The target is an anti-sigma factor antagonist from Micromonosporaceae.

Target sequence: MRIVRLDDGPVTRLQLAGELDLDTGDEFEEQVARVLGDRPGELIVDLGAVTFCDSSGIDVLLAAWETAAKARVGFRVTRATGIVLRSLTVTGVHDLLSGSDREPADGRA

Starting nanobody, numbered sequentially along the chain: QLQLVESGGGLVQAGGSMRLSCAASRNIVTYYLGWHRQAPGKQRELVAKIEFGDTDYADSVKGRFTISRDNTKNTVYLQMNSLKVEDTAVYYCAAEKIFSGEEYWGQGTQVTVSS

The two are predicted to dock like this:
């Protein structure tokens, strides 16, 4: 997996490329922790170049969402397509992770 | 496995200062970090913790102790000022992996504050 970090004012974007699964989740979690330690206003996880996301990949995305809420950092995923978008939609987490219906910071955390 | 090794303990006079260090065997970026202590005849208690730069302290040490971390050296510190005899304890470094909750502990370092 490749991860590119882009900072634009209060917004940090992590652009992910490749597969998000059990083998690659640790690298993603490290980058999330680094971003949250810098206390941005929002973290955007860009899934546009992610080609595969299994149940372990969904778990790490949910853990990142929960951790960002605890750190009082906005969180959303963007640009999921194809099989990845279907996986997030079928499991019922896409609206939550994309921020389609924003909730208070302590809602699901 | 994360290993934690405390150092910097010893004997100090009341009113003095001491800095504890905790060296980690791996990158600490994905961990919440803290210090606990156990005084003779007492249960282990939280002294200080740091979670994403947010710090929290036991009431008995507020304003006297400061926790900090250096991610480049994989080290966490406890600066202890205005030490009191009641601060005498074994001090333990602790880590909690952010994304799993797994806890790791050092073996402790003795701090003895004499009057």
């Amino acid at each position: 997996m490749r991860i590119v970090r882009l900072d634009d004012g209060p917004v940090t974007r992590l652009q992910l490329a490749g597969e998000l699964d059990l083998d690659t989740g640790d690298e993603f979690e490290e980058q999330v922790a680094r971003v949250l330690g810098d206390r941005p206003g929002e973290l955007i996880v860009d899934l546009g170049a992610v080609t595969f996301c299994d149940s372990s990949g969904i778990d790490v995305l949910l853990a990142a969402w929960e951790t960002a809420a605890k750190a009082r950092v906005g969180f959303r995923v963007t640009r999921a397509t194809g099989i990845v978008l279907r996986s997030l939609t079928v499991t019922g987490v896409h609206d939550l992770l994309s921020g389609s219906d924003r909730e208070p910071a302590d809602g699901r955390a | 496995q994360l290993q934690l090794v405390e150092s910097g303990g010893g004997l100090v006079q009341a009113g003095g200062s001491m800095r504890l260090s905790c060296a980690a065997s791996r990158n600490i970026v994905t961990y919440y970090l803290g210090w606990h202590r156990q005084a003779p005849g007492k249960q282990r208690e939280l002294v200080a913790k740091i979670e994403f730069g947010d710090t929290d302290y036991a009431d008995s040490v507020k304003g006297r102790f400061t926790i900090s971390r250096d991610n480049t050296k994989n080290t966490v510190y406890l600066q202890m000022n205005s030490l009191k005899v009641e601060d005498t304890a074994v001090y333990y470094c602790a880590a909690e992996k952010i994304f799993s909750g797994e806890e790791y502990w050092g073996q402790g370092t003795q701090v003895t504050v004499s009057s």

Every structure and every change in binding described here comes from prediction, not from measurement.

Problem: The first mutant makes two swaps in the starting nanobody, p.Asn27Arg in CDR1 and p.Asp54Tyr in CDR2. Asn27 hydrogen-bonds to target Glu30, and Asp54 forms salt bridges with target Arg39 and Arg72. Does the pair do anything to binding at all?

Solution: Yes, it weakens predicted binding. The mutant cannot be placed reliably on the target, so its contacts offer no explanation, and neither swap can be singled out. The starting design remains the parent sequence, the best so far and the basis for the next mutant.

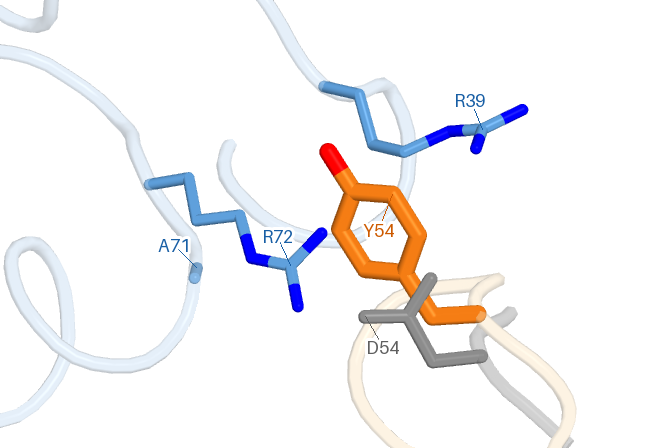
The p.Asp54Tyr swap, with the old side chain in gray, the new one in orange, and target Arg39, Ala71 and Arg72 in blue. These views use one predicted model apiece and draw its polar contacts as dashes; some don't hold up in repeat predictions, and the text doesn't count them.

Problem: In CDR3, binder Phe99 rests against target Glu29, Val32, Ala63 and Thr67. Does p.Phe99Arg sacrifice binding strength?

Solution: Yes, predicted strength drops, and the swap is discarded. No dependable binding arrangement emerges, but a charged side chain is probably a poor match for this largely nonpolar helical patch.

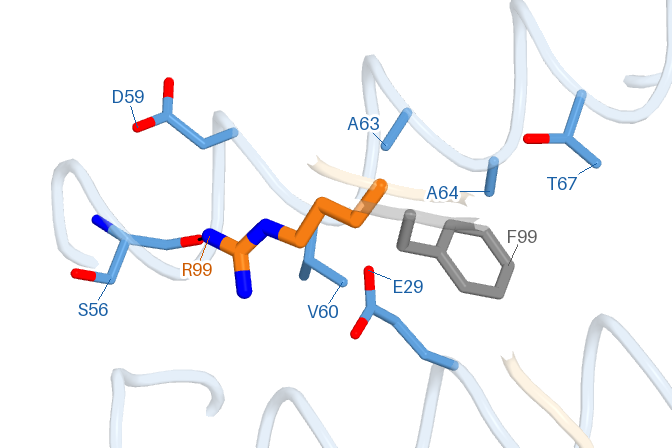
The p.Phe99Arg swap among target residues including Glu29, Ala63, Ala64 and Thr67.

Problem: Binder Thr30 in CDR1 touches target Glu30, while Phe52 in CDR2 lies against target Ala33, Leu36, Gly37, Thr67 and Ala71. Is combining p.Thr30Asn with p.Phe52Tyr likely to hurt the interaction?

Solution: Yes, it is predicted to hurt, so the parent sequence stays. The new contacts are uncertain. Both swaps add polarity where side chains were packing, and either could be responsible.

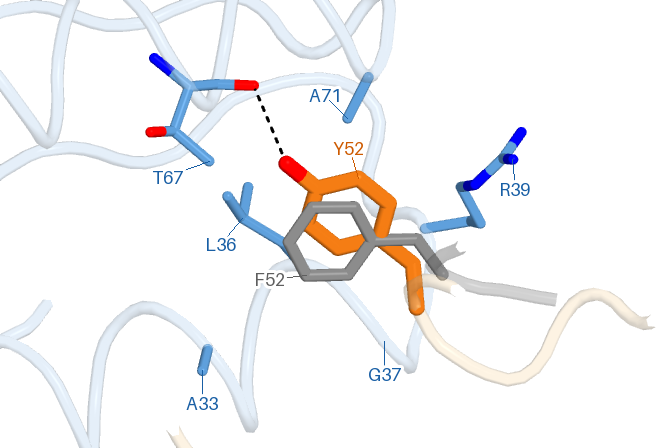
The p.Phe52Tyr swap with target Ala33, Leu36, Gly37, Thr67 and Ala71.

Problem: The swap p.Thr30His replaces only the CDR1 threonine that leans on target Glu30. Does it affect binding at all?

Solution: Yes, modelled binding weakens, and threonine stays. The complex is too uncertain to show why, though the histidine ring may be too bulky for this spot.

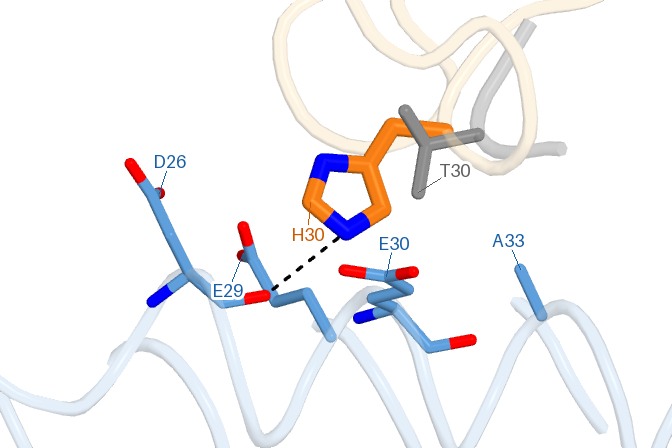
The p.Thr30His swap with target Asp26, Glu29, Glu30 and Ala33.

Problem: Binder Lys97 in CDR3 has no consistent contact with the target. Does p.Lys97Tyr cost binding strength?

Solution: No, predicted strength improves greatly, and this mutant becomes the parent sequence. Tyr97 lies against target Glu29 and hydrogen-bonds to it, while binder Phe99 gains contacts with target Ala33 and Ala64. A rigid ring tipped with a hydroxyl probably anchors the loop better than flexible lysine, helping the nearby phenylalanine settle.

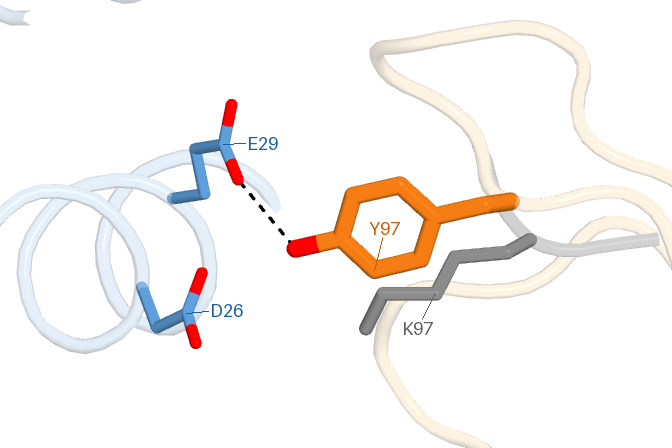
The p.Lys97Tyr swap with target Asp26 and Glu29.

Problem: Next along CDR3, Ile98 sits against target Thr67. Is p.Ile98Asn likely to harm the interaction?

Solution: Yes, the computed interaction suffers, and isoleucine is retained. Asn98 only grazes target Ala33 and Thr67, suggesting that a polar amide cannot fill the space between these helical residues as a branched hydrocarbon does.

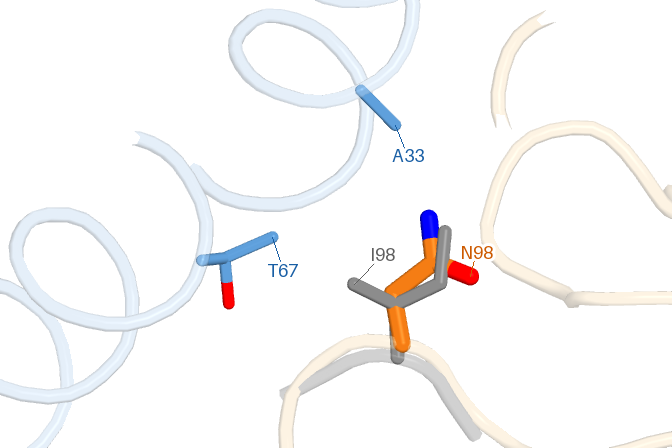
The p.Ile98Asn swap with target Ala33 and Thr67.

Problem: In the current parent sequence, Asp54 in CDR2 forms a salt bridge with target Arg39. Does p.Asp54Tyr alone do anything to binding?

Solution: Yes, it weakens predicted binding and is dropped. Tyr54 contacts target Arg39 and Ala109, but the salt bridge is gone. Binder Tyr97 also loses its packing against target Glu29, and binder Phe99 loses target Ala64. The large ring may shift the nanobody enough to loosen CDR3.

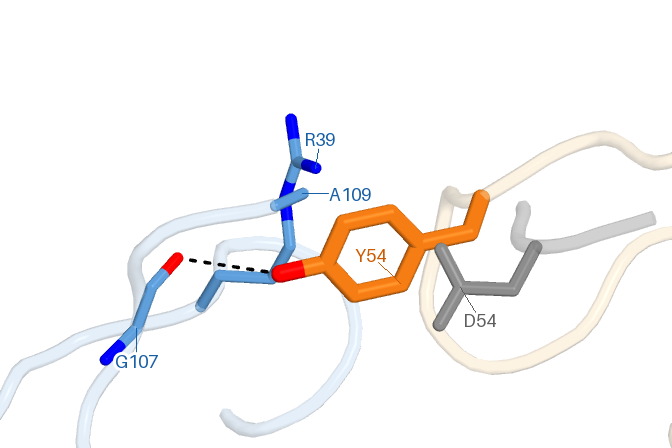
The p.Asp54Tyr swap with target Arg39, Gly107 and Ala109.

Problem: The swap p.Asp54Leu puts an aliphatic side chain in place of the same aspartate that pairs with target Arg39. Does it sacrifice binding strength?

Solution: No, predicted strength is roughly preserved, and without a gain the parent sequence stays. Leu54 rests against target Arg39. Nonpolar contact with the arginine's long side chain apparently makes up for the lost salt bridge.

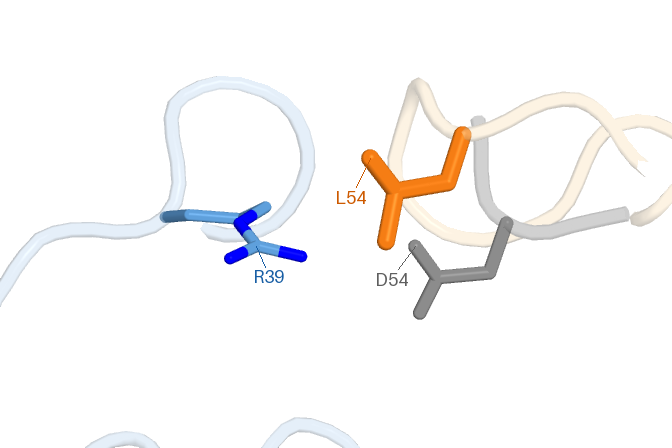
The p.Asp54Leu swap beside target Arg39.

Problem: Binder Phe52 now touches target Leu36, Thr67 and Ala71, and binder Tyr97 holds target Glu29 through packing and a hydrogen bond. Would p.Phe52Leu together with p.Tyr97Asn hurt the interaction?

Solution: Yes, the pair is expected to hurt, and neither swap is kept. Leu52 reaches only target Leu36 and Gly37, and Asn97 finds no lasting partner, although binder Thr30 picks up target Glu29. Both replacements seem too short to do the rings' work, but their effects cannot be separated.

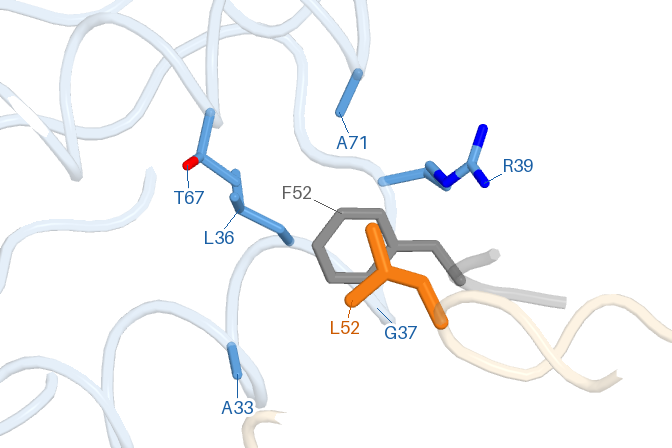
The p.Phe52Leu swap among target residues including Leu36, Gly37, Thr67 and Ala71.

Problem: Phe99 in CDR3 nestles among target Glu29, Val32, Ala33, Ala63, Ala64 and Thr67. Does p.Phe99Ile make any difference to binding?

Solution: Yes, predicted binding becomes far weaker, so phenylalanine stays. No trustworthy complex is available to inspect. Since isoleucine is also nonpolar, the size and flat shape of the ring probably matter as well as its hydrophobicity.

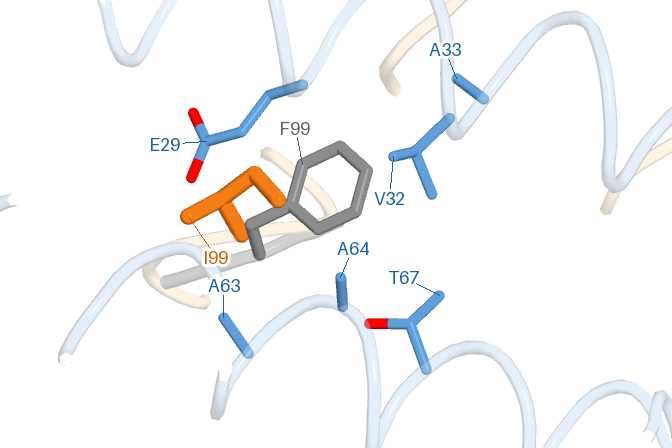
The p.Phe99Ile mutant laid onto the parent's pose, with target Glu29, Val32, Ala33, Ala63, Ala64 and Thr67.

Problem: In CDR2, Phe52 contacts target Leu36, Thr67 and Ala71, and binder Asp54 pairs with target Arg39. Do p.Phe52Tyr and p.Asp54Trp together give up binding strength?

Solution: Yes, a great deal of predicted strength is lost, and the parent sequence is unchanged. The mutant's position on the target is unresolved. Enlarging two nearby side chains may crowd the loop, though the loss cannot be assigned to either alone.

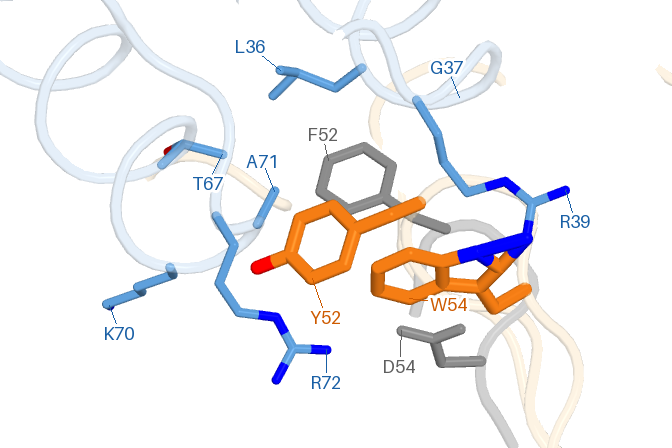
The p.Phe52Tyr and p.Asp54Trp swaps among target residues including Leu36, Arg39, Thr67 and Ala71.

Problem: Binder Tyr32 in CDR1 just brushes target Thr67. Is p.Tyr32Asn likely to hurt the interaction?

Solution: No, it is predicted to help, and the mutant becomes the parent sequence. Asn32 has no persistent target contact itself. However, binder Phe52 gains target Lys70, and binder Ile98 gains contact with target Ala33 and a backbone hydrogen bond to target Thr67. Binder Tyr97 loses its packing against target Glu29 but keeps the hydrogen bond. Removing a bulky, little-used ring may let the neighboring loops sit closer.

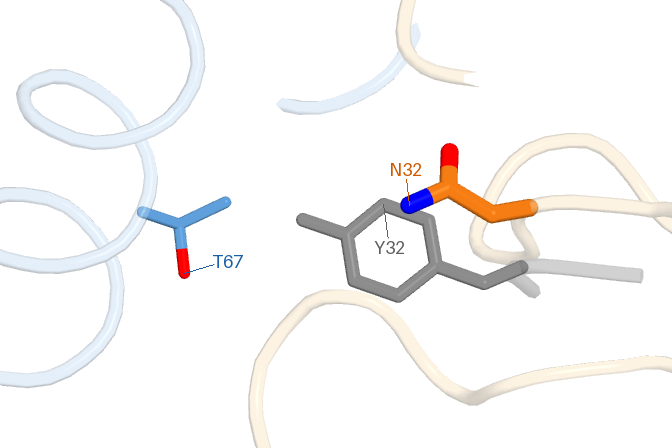
The p.Tyr32Asn swap with target Thr67.

Problem: Gly53 in CDR2 makes only glancing contact with target Gly37 and Arg39. Does p.Gly53Gln do anything to binding?

Solution: Yes, computed binding weakens, and glycine stays. Gln53 hydrogen-bonds to the backbone of target Gly37 and leans on target Arg39, and binder Tyr97 regains its packing against target Glu29. But binder Phe52 trades target Thr67, Lys70 and Ala71 for Gly37. Drawing that ring off its helix probably costs more than the new contacts repay.

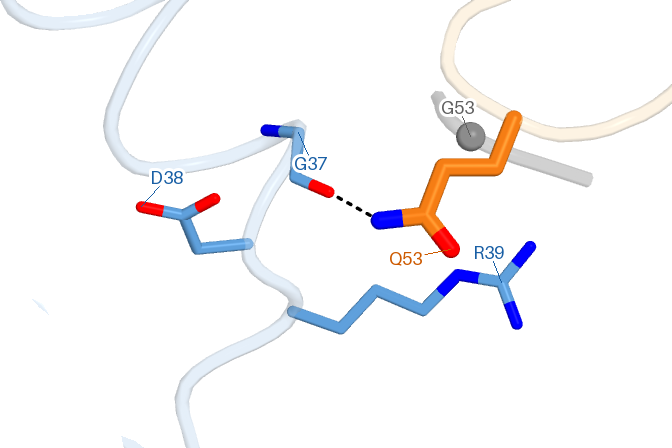
The p.Gly53Gln swap with target Gly37, Asp38 and Arg39.

Problem: Binder Asp54 lies against target Arg39 and forms a salt bridge with it, while its CDR2 neighbor Thr55 has no regular target contact. Do p.Asp54Ile and p.Thr55Ile together sacrifice binding strength?

Solution: No, predicted strength improves, and both swaps enter the parent sequence. Ile54 keeps the packing against target Arg39, Ile55 still lacks a stable partner, and binder Phe52 gains a backbone hydrogen bond to that arginine. The loop may adopt a better-fitting shape, but neither swap can take the credit alone.

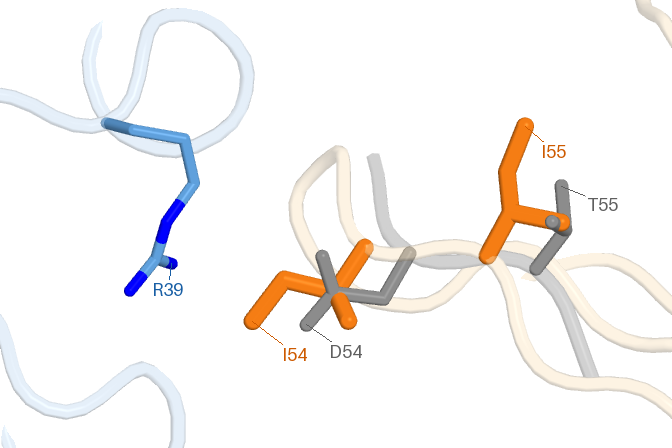
The p.Asp54Ile and p.Thr55Ile swaps with target Arg39.

Problem: Binder Val29 in CDR1 is tucked against target Glu30 and Arg34. Is p.Val29Lys likely to damage the interaction?

Solution: Yes, the predicted damage is severe, and valine stays. Lys29 instead contacts target Gly37 and Asp38, forming a salt bridge with the latter. Binder Thr30 gains target Arg34 and binder Phe99 gains target Ala33, but binder Asn27 and Thr30 both lose target Glu30, and binder Phe52 loses target Leu36. The new charge pair seems to come at the price of displacing CDR1.

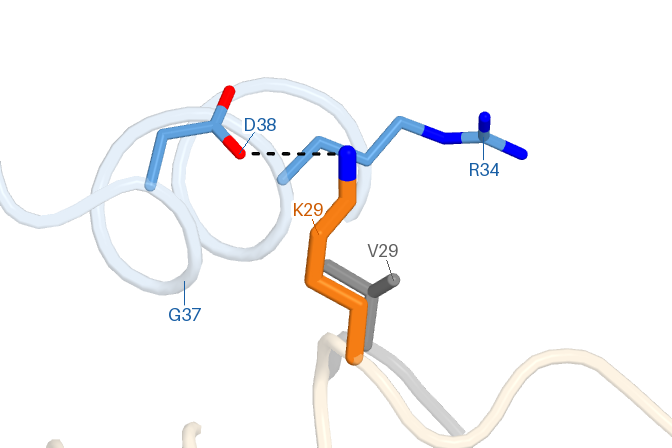
The p.Val29Lys swap, with the old binder laid onto the new pose, beside target Arg34, Gly37 and Asp38.

Problem: The swap p.Val29Tyr puts an aromatic ring where the binder's valine meets target Glu30 and Arg34. Does it change binding at all?

Solution: Yes, modelled binding is much weaker, and the swap is set aside. Tyr29 touches and hydrogen-bonds to target Arg34 but loses target Glu30, as does binder Asn27. The ring is probably too large to let CDR1 lie snugly along the helix.

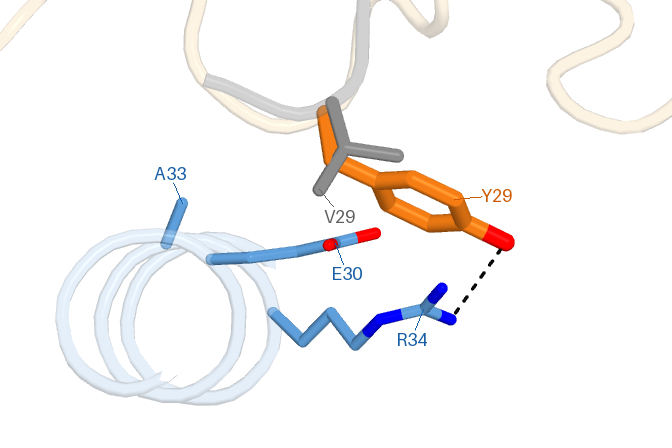
The p.Val29Tyr swap with target Glu30, Ala33 and Arg34.

Problem: Binder Phe52 contacts target Leu36, Thr67, Lys70 and Ala71 and has a backbone hydrogen bond to target Arg39. Binder Phe99 contacts target Glu29, Val32, Ala63, Ala64 and Thr67. Does combining p.Phe52Trp with p.Phe99Arg cost binding strength?

Solution: Yes, predicted strength falls sharply, so the parent sequence stands. No reliable geometry shows why. Arginine at binder position 99 is unfavorable by itself in the starting design and likely contributes here, while the tryptophan's share is unknown.

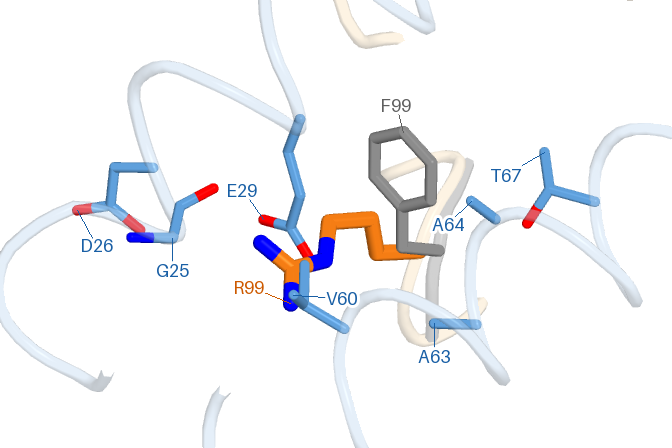
The p.Phe99Arg swap, with the mutant laid onto the parent's pose, among target residues including Asp26, Glu29, Ala63 and Thr67.

Problem: The swap p.Val29Asp brings a negative charge to the CDR1 position that rests on target Glu30 and Arg34. Is it likely to hurt the interaction?

Solution: Yes, it is predicted to hurt badly and is not kept. Asp29 forms a salt bridge with target Arg34 but loses valine's packing, and target Glu30 may repel it. As with lysine and tyrosine, a new polar bond appears to be a poor substitute for a compact nonpolar fit.

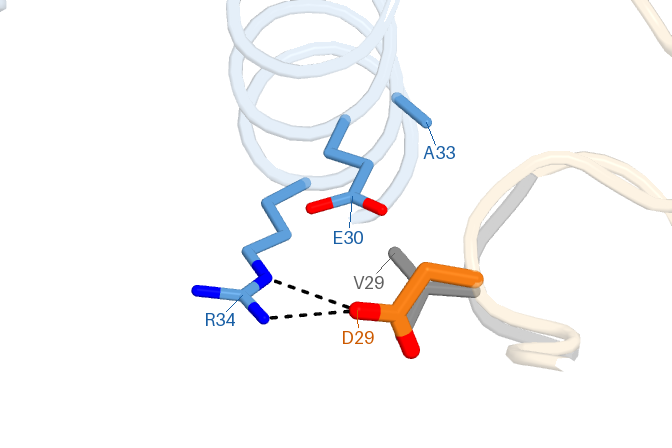
The p.Val29Asp swap with target Glu30, Ala33 and Arg34.

The best design overall carries p.Tyr32Asn, p.Asp54Ile, p.Thr55Ile and p.Lys97Tyr. It is predicted to bind far better than the starting nanobody, and its interface is modelled with confidence.

Final sequence: QLQLVESGGGLVQAGGSMRLSCAASRNIVTYNLGWHRQAPGKQRELVAKIEFGIIDYADSVKGRFTISRDNTKNTVYLQMNSLKVEDTAVYYCAAEYIFSGEEYWGQGTQVTVSS

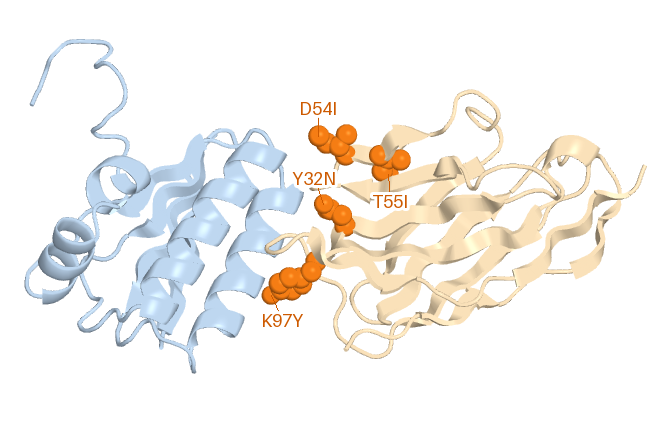
The whole final complex, with the target in pale blue, the binder in pale orange, and side chains that differ from the start as orange spheres.

Against this target, the predictions favor a binder that covers the helical surface with closely fitting nonpolar side chains. Binder Phe99 occupies the patch around target Val32, Ala63 and Ala64, binder Ile98 spans target Ala33 and Thr67, and binder Phe52 lies among target Leu36, Thr67, Lys70 and Ala71. Hydrogen bonds complement this core, running from binder Tyr97 to target Glu29 and from binder Asn27 to target Glu30.

Around the core, the predictions favor modest side chains on the binder: Val29, Thr30, Asn32 and Gly53. Position 54 needs no salt bridge to target Arg39, since leucine does about as well as aspartate, and isoleucine paired with Ile55 does better.

The binder changes to avoid, by the same predictions, are charged or bulky residues at position 29, aromatic rings at 54, a small polar residue at 98, and loss of the ring at 99. Phe52 is also safest left alone, although its replacements appear only alongside other swaps. A new hydrogen bond or salt bridge is not expected to pay off if it dislodges the packing that holds the loops against the helices.